The surface this binder covers belongs to an inorganic diphosphatase from Myxococcota and combines helix, strand and loop. The binder is a helical miniprotein of 75 residues. All structures and effects on binding described here come from computer prediction, not from measurement.

Target sequence: MSEIPFPAGLPNEPEVLIESPRGSVVKRRADGGVDFISPLPCPYNYGCIPGMDSGDGDPLDVVVLGPRLRRGARVRVPVVGVIGFLDAGCADPKVICSPRPLSRADRVGLAAFFHVYAFFKRGLHRARGRQTGATRYVGWLSGVTDGPA

Starting binder: MSEEERDRKQARLLKLALEFTAEEESPDAQEEAMKEYFKILGEIDSEEEFKKQLKKMDEIFKNDPKLYKIFKKAQ

Modelled complex:
Amino acid sequence: MSEIPFPAGLPNEPEVLIESPRGSVVKRRADGGVDFISPLPCPYNYGCIPGMDSGDGDPLDVVVLGPRLRRGARVRVPVVGVIGFLDAGCADPKVICSPRPLSRADRVGLAAFFHVYAFFKRGLHRARGRQTGATRYVGWLSGVTDGPA
Amino acid sequence: MSEEERDRKQARLLKLALEFTAEEESPDAQEEAMKEYFKILGEIDSEEEFKKQLKKMDEIFKNDPKLYKIFKKAQ
Repeated sequence: MSEIPFPAGLPNEPEVLIESPRGSVVKRRADGGVDFISPLPCPYNYGCIPGMDSGDGDPLDVVVLGPRLRRGARVRVPVVGVIGFLDAGCADPKVICSPRPLSRADRVGLAAFFHVYAFFKRGLHRARGRQTGATRYVGWLSGVTDGPA
Repeated sequence: MSEEERDRKQARLLKLALEFTAEEESPDAQEEAMKEYFKILGEIDSEEEFKKQLKKMDEIFKNDPKLYKIFKKAQ
């Protein structure tokens, strides 16, 4: 449970840069380059918090629930939780932002998505000879945001 | 297609993916889930995107003989 730390200094309402609009099969990095092509369309907007990293040098990943947002949009949306995820042995926490509190259905859907996402990532790592460490959904992380008042 | 209908189809795709990735499911059930998955995927994506996704699935499944056999049968 504690092998993935809750991101330090995470604001209550971070500015999120949208990299991959809801429904996309291509996950892009902040610079616009292709990070990952998924066989599963992502049901969420996906992006990052510029200026915060996940501890491995990559920007901290964010999922934003709600209506589709365009690539390149910058939005402020409340943090409603952080999901722990491992990618080839590296901590890769996912900040979850939503304009509304998470419902039970939202939590089930997010867990399901990241389980399937991990399955596809493991297959891709295997196909490319990159099988160092676990790739898996870990669960919700305990911690508090450190927002402006 | 309405945004609501697209949302329902995307939720269905996720459930089907859970089914065909579950090791405890029978091969026949996994095949049926994959067939429905491909049908729905073709309804929400352009032909170009659908082909890219199938190519990615081929790459991912190629080193899983059980799922690869099912994947080929579902096409």

Each design mutates the parent sequence, the best binder so far, and is compared with it. Mutated positions always belong to the binder.

## Design 1

Problem: What happens with E to K at position 3, in helix 1, and D to F at position 45, in a loop?

Solution: The pair is computed to be unfavorable and is dropped. E3 grazes target R22 and R68, while K3, positive like them, holds no steady contact. D45 only brushes target P41, whereas F45 rests on V25 and P41. However, binder Q53 loses its packing and backbone hydrogen bond with target P39, which may outweigh that gain.

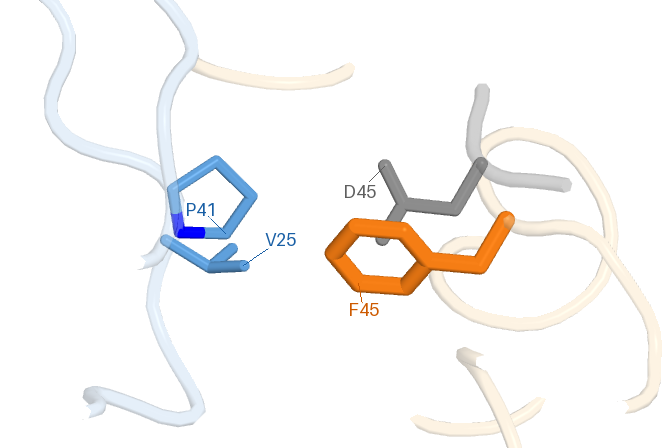
D to F at position 45 beside target V25 and P41, with the old side chain gray, the new one orange and target residues blue. In every panel, a dashed line is a polar contact in that particular model; some don't hold up in repeat predictions, and the text doesn't count them.

## Design 2

Problem: How does the binder fare with L to M at position 13, Y to E at position 37 and L to M at position 67?

Solution: These mutations are predicted to be very harmful, and no reliable complex emerges. In the parent sequence, L13 touches target P41 and L67 touches F119, while Y37 lies on L40 and hydrogen-bonds to the P39 backbone. Replacing that ring with a charge is a plausible cause, though the methionines may contribute.

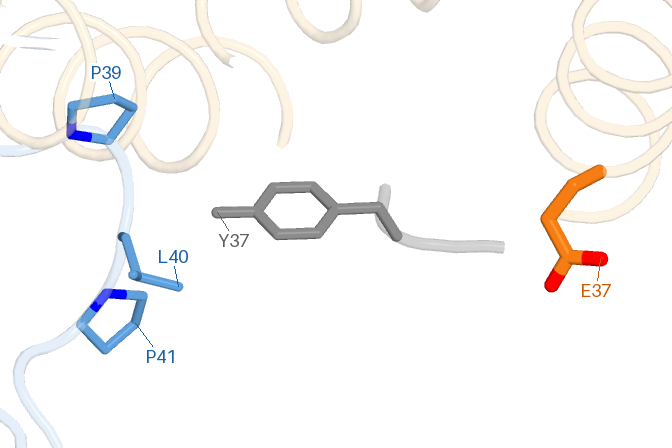
Y to E at position 37 near target P39, L40 and P41, laid onto the parent's pose.

## Design 3

Problem: What follows from L to M at position 13, F to H at position 20 and D to N at position 45?

Solution: The result is computed to be strongly unfavorable, with the binder's placement uncertain. L13 normally meets target P41, which D45 barely reaches, and F20 packs against target F120. The more polar histidine may suit that aromatic partner poorly, but its effect is not isolated.

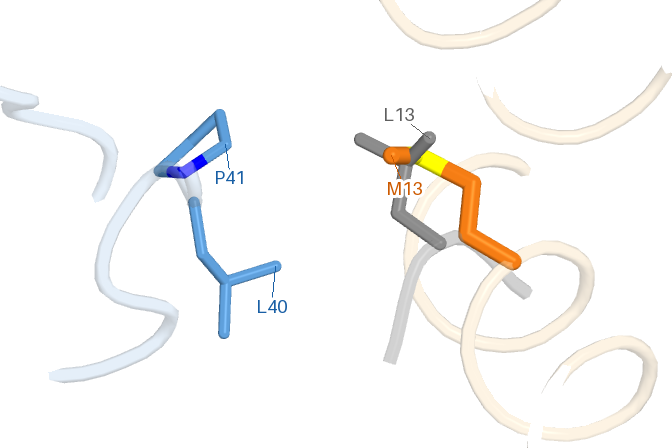
L to M at position 13 near target L40 and P41, laid onto the parent's pose.

## Design 4

Problem: What is the effect of D to K at position 7, A to E at position 17 and Y to W at position 37?

Solution: Together they are predicted to be severely harmful, leaving no trustworthy pose. Each offers a possible reason. Lysine reverses the charge that pairs D7 with target R22, glutamate puts a charge where little A17 meets V116, and tryptophan lacks the hydroxyl of Y37, which bonds to the target's P39 backbone.

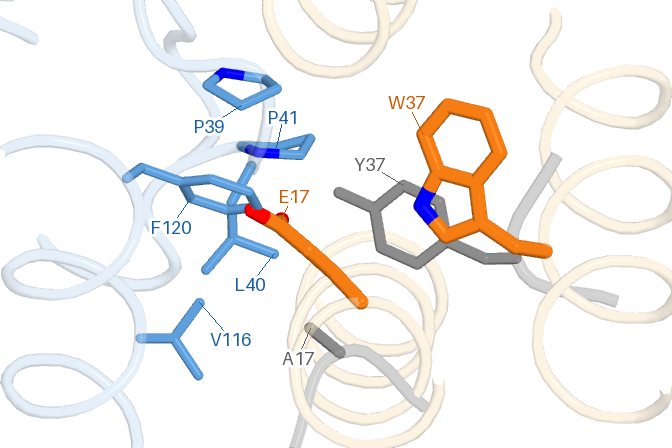
Y to W at position 37 and A to E at position 17 near target P39, L40 and V116, laid onto the parent's pose.

## Design 5

Problem: How does the interface respond to L to F at position 14, E to Y at position 59 and F to Y at position 61?

Solution: The model computes a highly unfavorable change and cannot dock the binder confidently. L14 sits against target A112, F113 and V116, where a ring may not fit. The mutations also remove the charge E59 uses to pair with target R128 and add a hydroxyl where F61 meets F119 and F120.

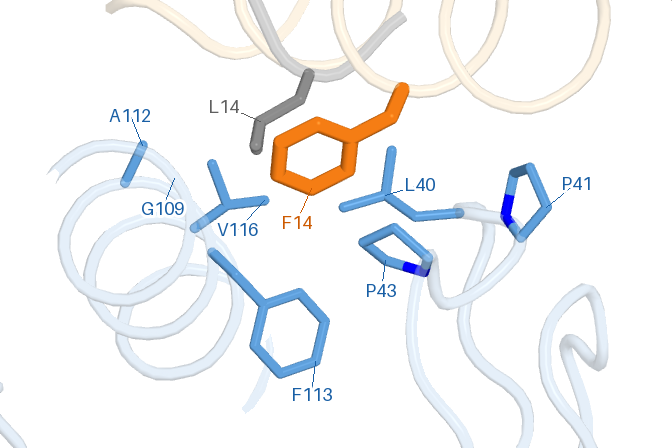
L to F at position 14 among target A112, F113 and V116.

## Design 6

Problem: What does I to Q at position 60, in helix 3, do alone?

Solution: It is predicted to be very harmful, and the pose becomes unreliable. I60 covers target P39, F120 and G123. This largely nonpolar spot probably offers too little hydrogen bonding to compensate for burying an amide.

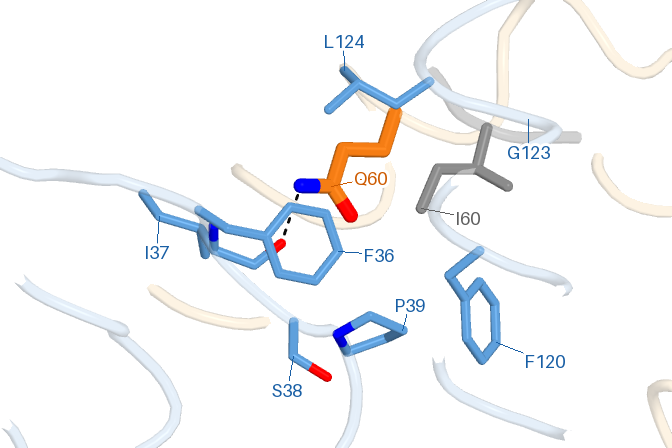
I to Q at position 60 near target P39, F120 and G123.

## Design 7

Problem: What comes of K to R at position 56 with F to D at position 61, both in helix 3?

Solution: This design is computed to be deeply unfavorable and has no dependable placement. K56 lies on target I37, close to the like charge of R128, and arginine keeps that charge. The likelier cause is aspartate replacing the ring that contacts target F119 and F120.

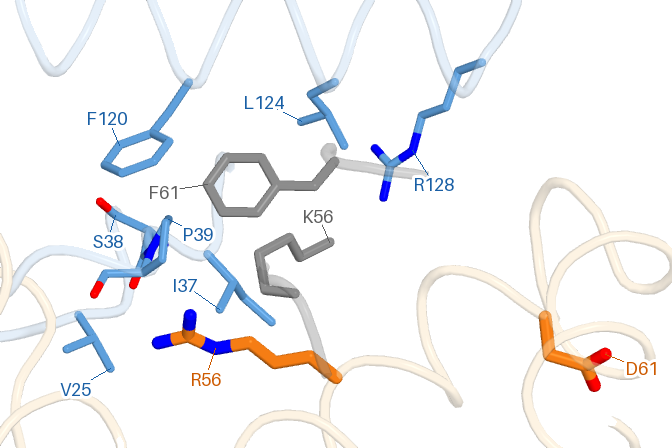
K to R at position 56 and F to D at position 61 near target I37, F120 and R128, laid onto the parent's pose.

## Design 8

Problem: How do A to P at position 17 and E to Y at position 59 affect the binder?

Solution: The combination is predicted to be extremely harmful, with no convincing complex. Proline lacks the backbone NH a helix needs, so it may distort helix 1 where A17 meets target V116. Tyrosine also cannot make E59's salt bridge to target R128.

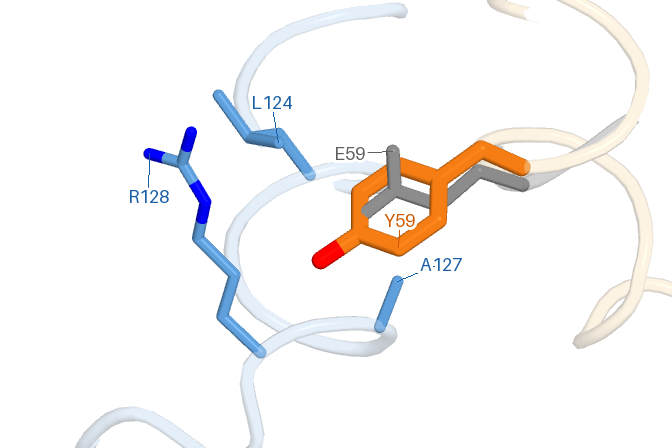
E to Y at position 59 near target L124, A127 and R128.

## Design 9

Problem: What happens with only L to W at position 14, in helix 1?

Solution: Tryptophan is computed to be strongly unfavorable, leaving the docking in doubt. It is hydrophobic like leucine, so the space beside target A112, F113 and V116 seems to select for size and shape too. That agrees with design 5, which carries phenylalanine here.

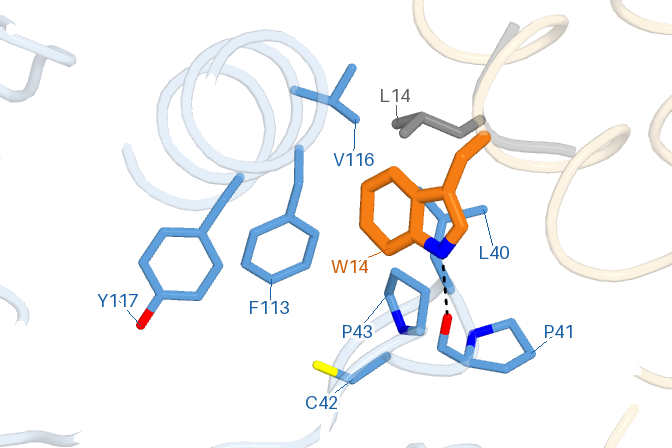
L to W at position 14 near target P41, F113 and V116.

## Design 10

Problem: What results from D to E at position 45 and E to P at position 47, where a loop leads into helix 3?

Solution: The pair is predicted to be helpful and enters the parent sequence. The contacts do not explain why: E45 only skims target V25 and P41, neither residue at 47 steadily touches the target, and binder Q53 loses its hydrogen bond to P39. Proline often suits the start of a helix, so it may steady the binder itself.

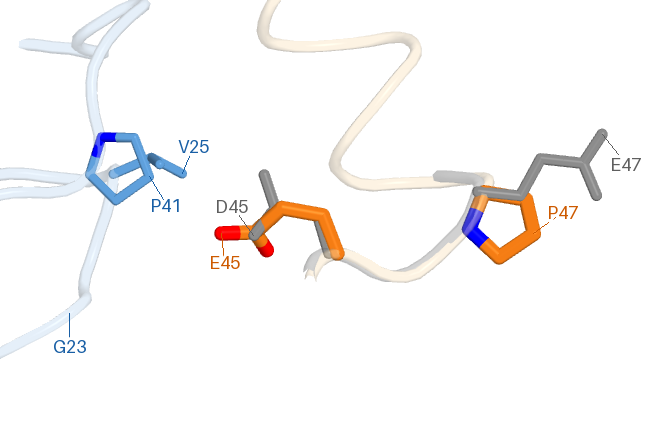
D to E at position 45 and E to P at position 47, with target G23, V25 and P41.

## Design 11

Problem: How does the binder do with K to M at position 56 and N to H at position 63, in the loop after helix 3?

Solution: The outcome is computed to be favorable, and both mutations are kept. M56 retains lysine's contacts with target I37 and P39, adds F36 and L124, and removes the positive charge near R128. H63 keeps asparagine's contact with target R126 and also reaches A127. Wider packing and less repulsion could both contribute.

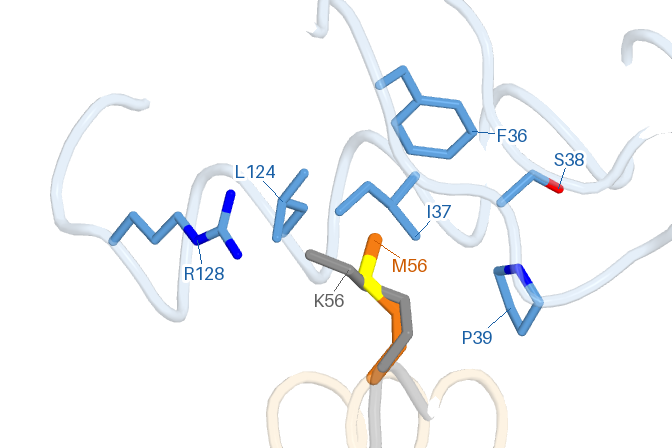
K to M at position 56 among target F36, I37, P39, L124 and R128.

## Design 12

Problem: What do L to H at position 13 and L to Q at position 14 do to helix 1?

Solution: They are predicted to be highly harmful, and no credible pose remains. The leucines cover target P41, A112, F113 and V116. More polar side chains probably pay a price for leaving water to face these groups.

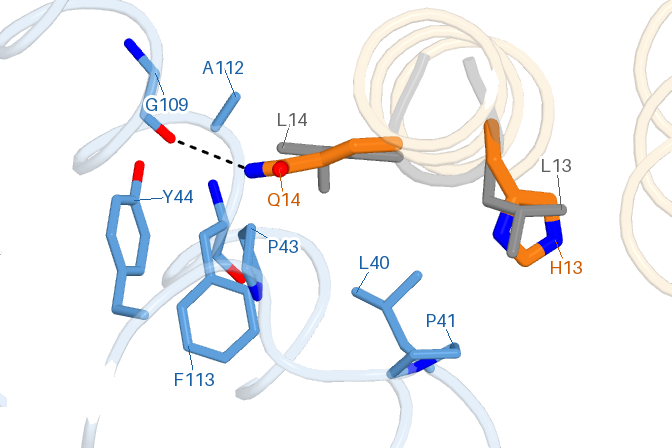
L to H at position 13 and L to Q at position 14 near target P41, A112 and F113.

## Design 13

Problem: What is the effect of I to E at position 60?

Solution: Glutamate is computed to be severely unfavorable, and the binder's position is unresolved. I60 now contacts target F120, G123 and L124. Together with design 6, this suggests the patch rejects polar side chains, charged or not.

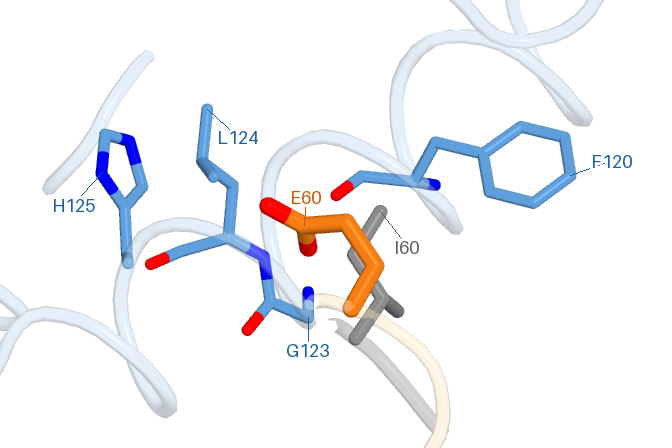
I to E at position 60 near target F120, G123 and L124, laid onto the parent's pose.

## Design 14

Problem: How does E to S at position 59, in helix 3, turn out?

Solution: This mutation is predicted to be harmful and is discarded. The salt bridge to target R128 disappears, and the short serine only grazes A127. Binder Y37 also loses target L40, and Q53 loses V25, so the charge pair may help seat this parent.

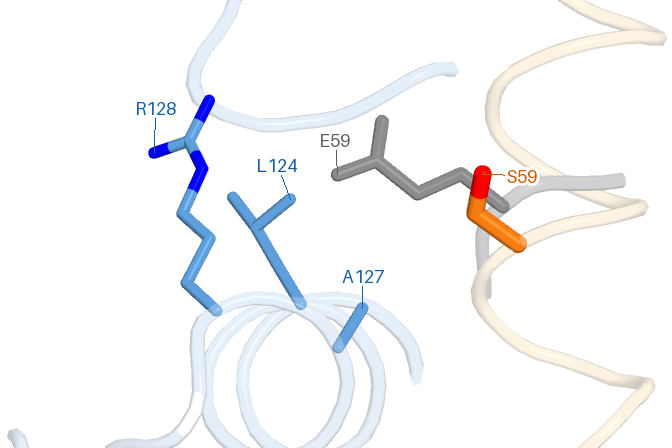
E to S at position 59 near target L124, A127 and R128.

## Design 15

Problem: What follows from Q to I at position 10, in helix 1?

Solution: Isoleucine is computed to be favorable and joins the parent sequence. Q10 touches target P41, while I10 spans P41 and P43, and binder R6 gains a hydrogen bond to the G23 backbone. A branched hydrocarbon likely matches the proline rings better than an amide does.

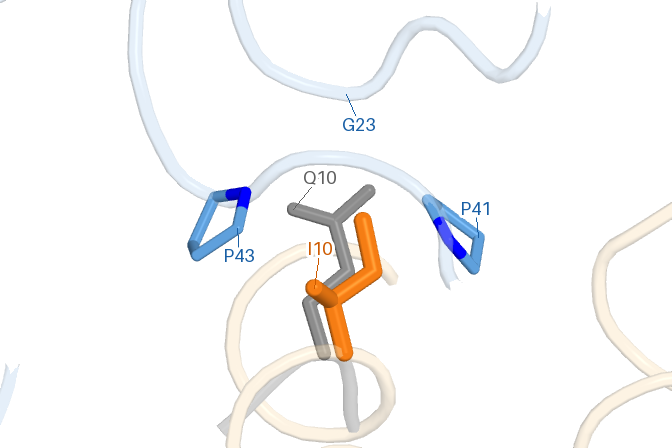
Q to I at position 10 beside target G23, P41 and P43.

## Design 16

Problem: What comes of T to I at position 21, in helix 1, with A to T at position 29, in helix 2?

Solution: The pair is predicted to be harmless but no real gain, so it is not kept. I21 adds target V116 to threonine's contact with F119, while position 29 has no steady contact either way. Extra packing does not guarantee a better prediction.

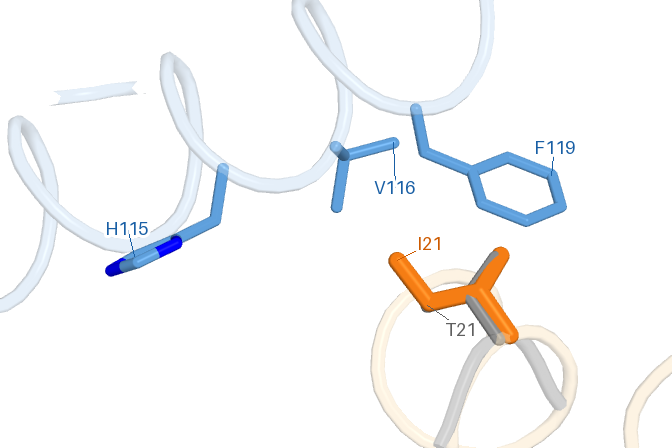
T to I at position 21 beside target H115, V116 and F119.

## Design 17

Problem: How does T to I at position 21 fare with the loop mutations E to P at position 23 and E to N at position 45?

Solution: This set is predicted to be helpful, and all three carry forward. I21 again meets target V116 and F119. Position 23 has no steady contact before or after, and N45 brushes V25 but no longer P41. Binder E3 now reaches target R68, and E49 and Q53 reach I37. Given design 16, the loop mutations may matter, perhaps by adjusting how the helices sit.

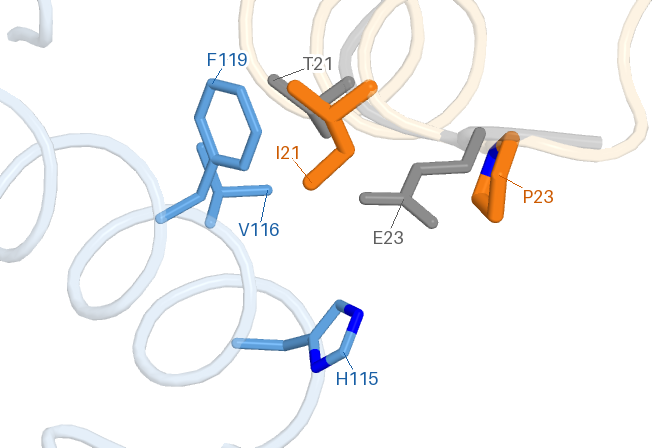
T to I at position 21 and E to P at position 23, with target H115, V116 and F119.

## Design 18

Problem: What happens with Y to L at position 37, in helix 2, and I to V at position 60?

Solution: The change is computed to be unfavorable and is set aside. L37 touches target L40 but cannot make tyrosine's hydrogen bond to P39. V60 keeps target F120 and G123 and adds L124. Contacts shift elsewhere too: binder E59 regains its salt bridge to R128, while E3 loses R68, I10 loses G23 and L41 trades P41 for L40. The missing hydrogen bond is a plausible but unisolated cause.

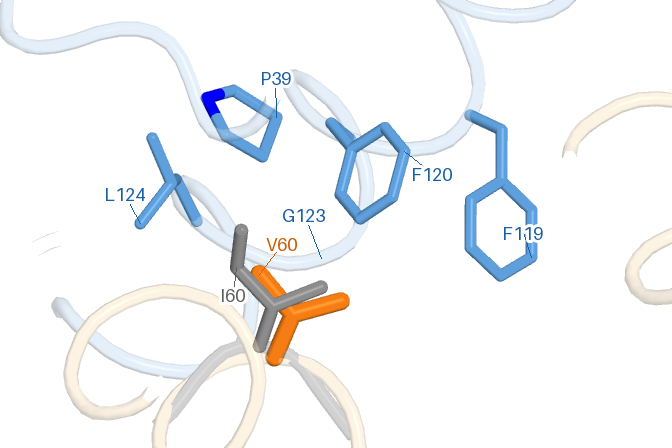
I to V at position 60 near target F120, G123 and L124.

## The resulting binder

Design 17 is the best overall, computed to be far more favorable than the start, with a confidently predicted interface. It carries I10, I21, P23, N45, P47, M56 and H63.

Final binder: MSEEERDRKIARLLKLALEFIAPEESPDAQEEAMKEYFKILGEINSPEEFKKQLKMMDEIFKHDPKLYKIFKKAQ

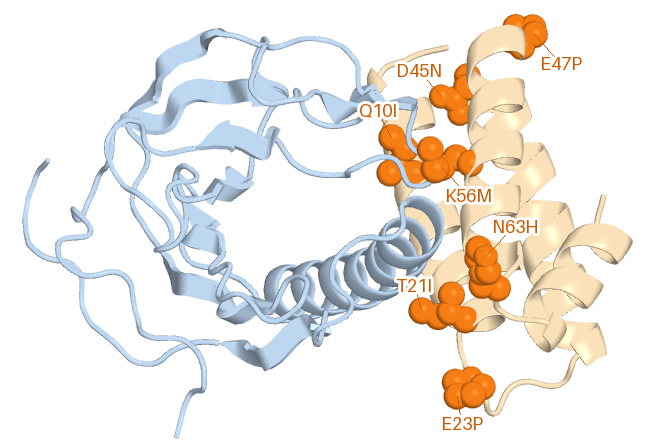
The whole final complex, with the target pale blue, the binder pale orange and side chains that differ from the start as orange spheres.

## What the target wants

The predictions favor nonpolar side chains of suitable size over two target regions. Against the helical face from A112 to L124, the binder places L14, A17, L18, F20, I21, I60, F61 and L67. Against the stretch from F36 to P43, it places I10, L13, L41, M56 and M57. Single mutations give the clearest support, for isoleucine at 10 and 60 and leucine at 14.

Around this core, the favored designs keep D7 for target R22, Y37 for the P39 backbone, and glutamate at 59 near R128, although that salt bridge comes and goes. Prolines at 23 and 47 accompany predicted gains without steadily touching the target.

The predictions argue against polar residues at 60, tryptophan at 14 and serine at 59. Less certainly, since these come in combinations, they discourage polar residues at 13, 14, 20 and 61, charge or proline at 17, and replacing Y37.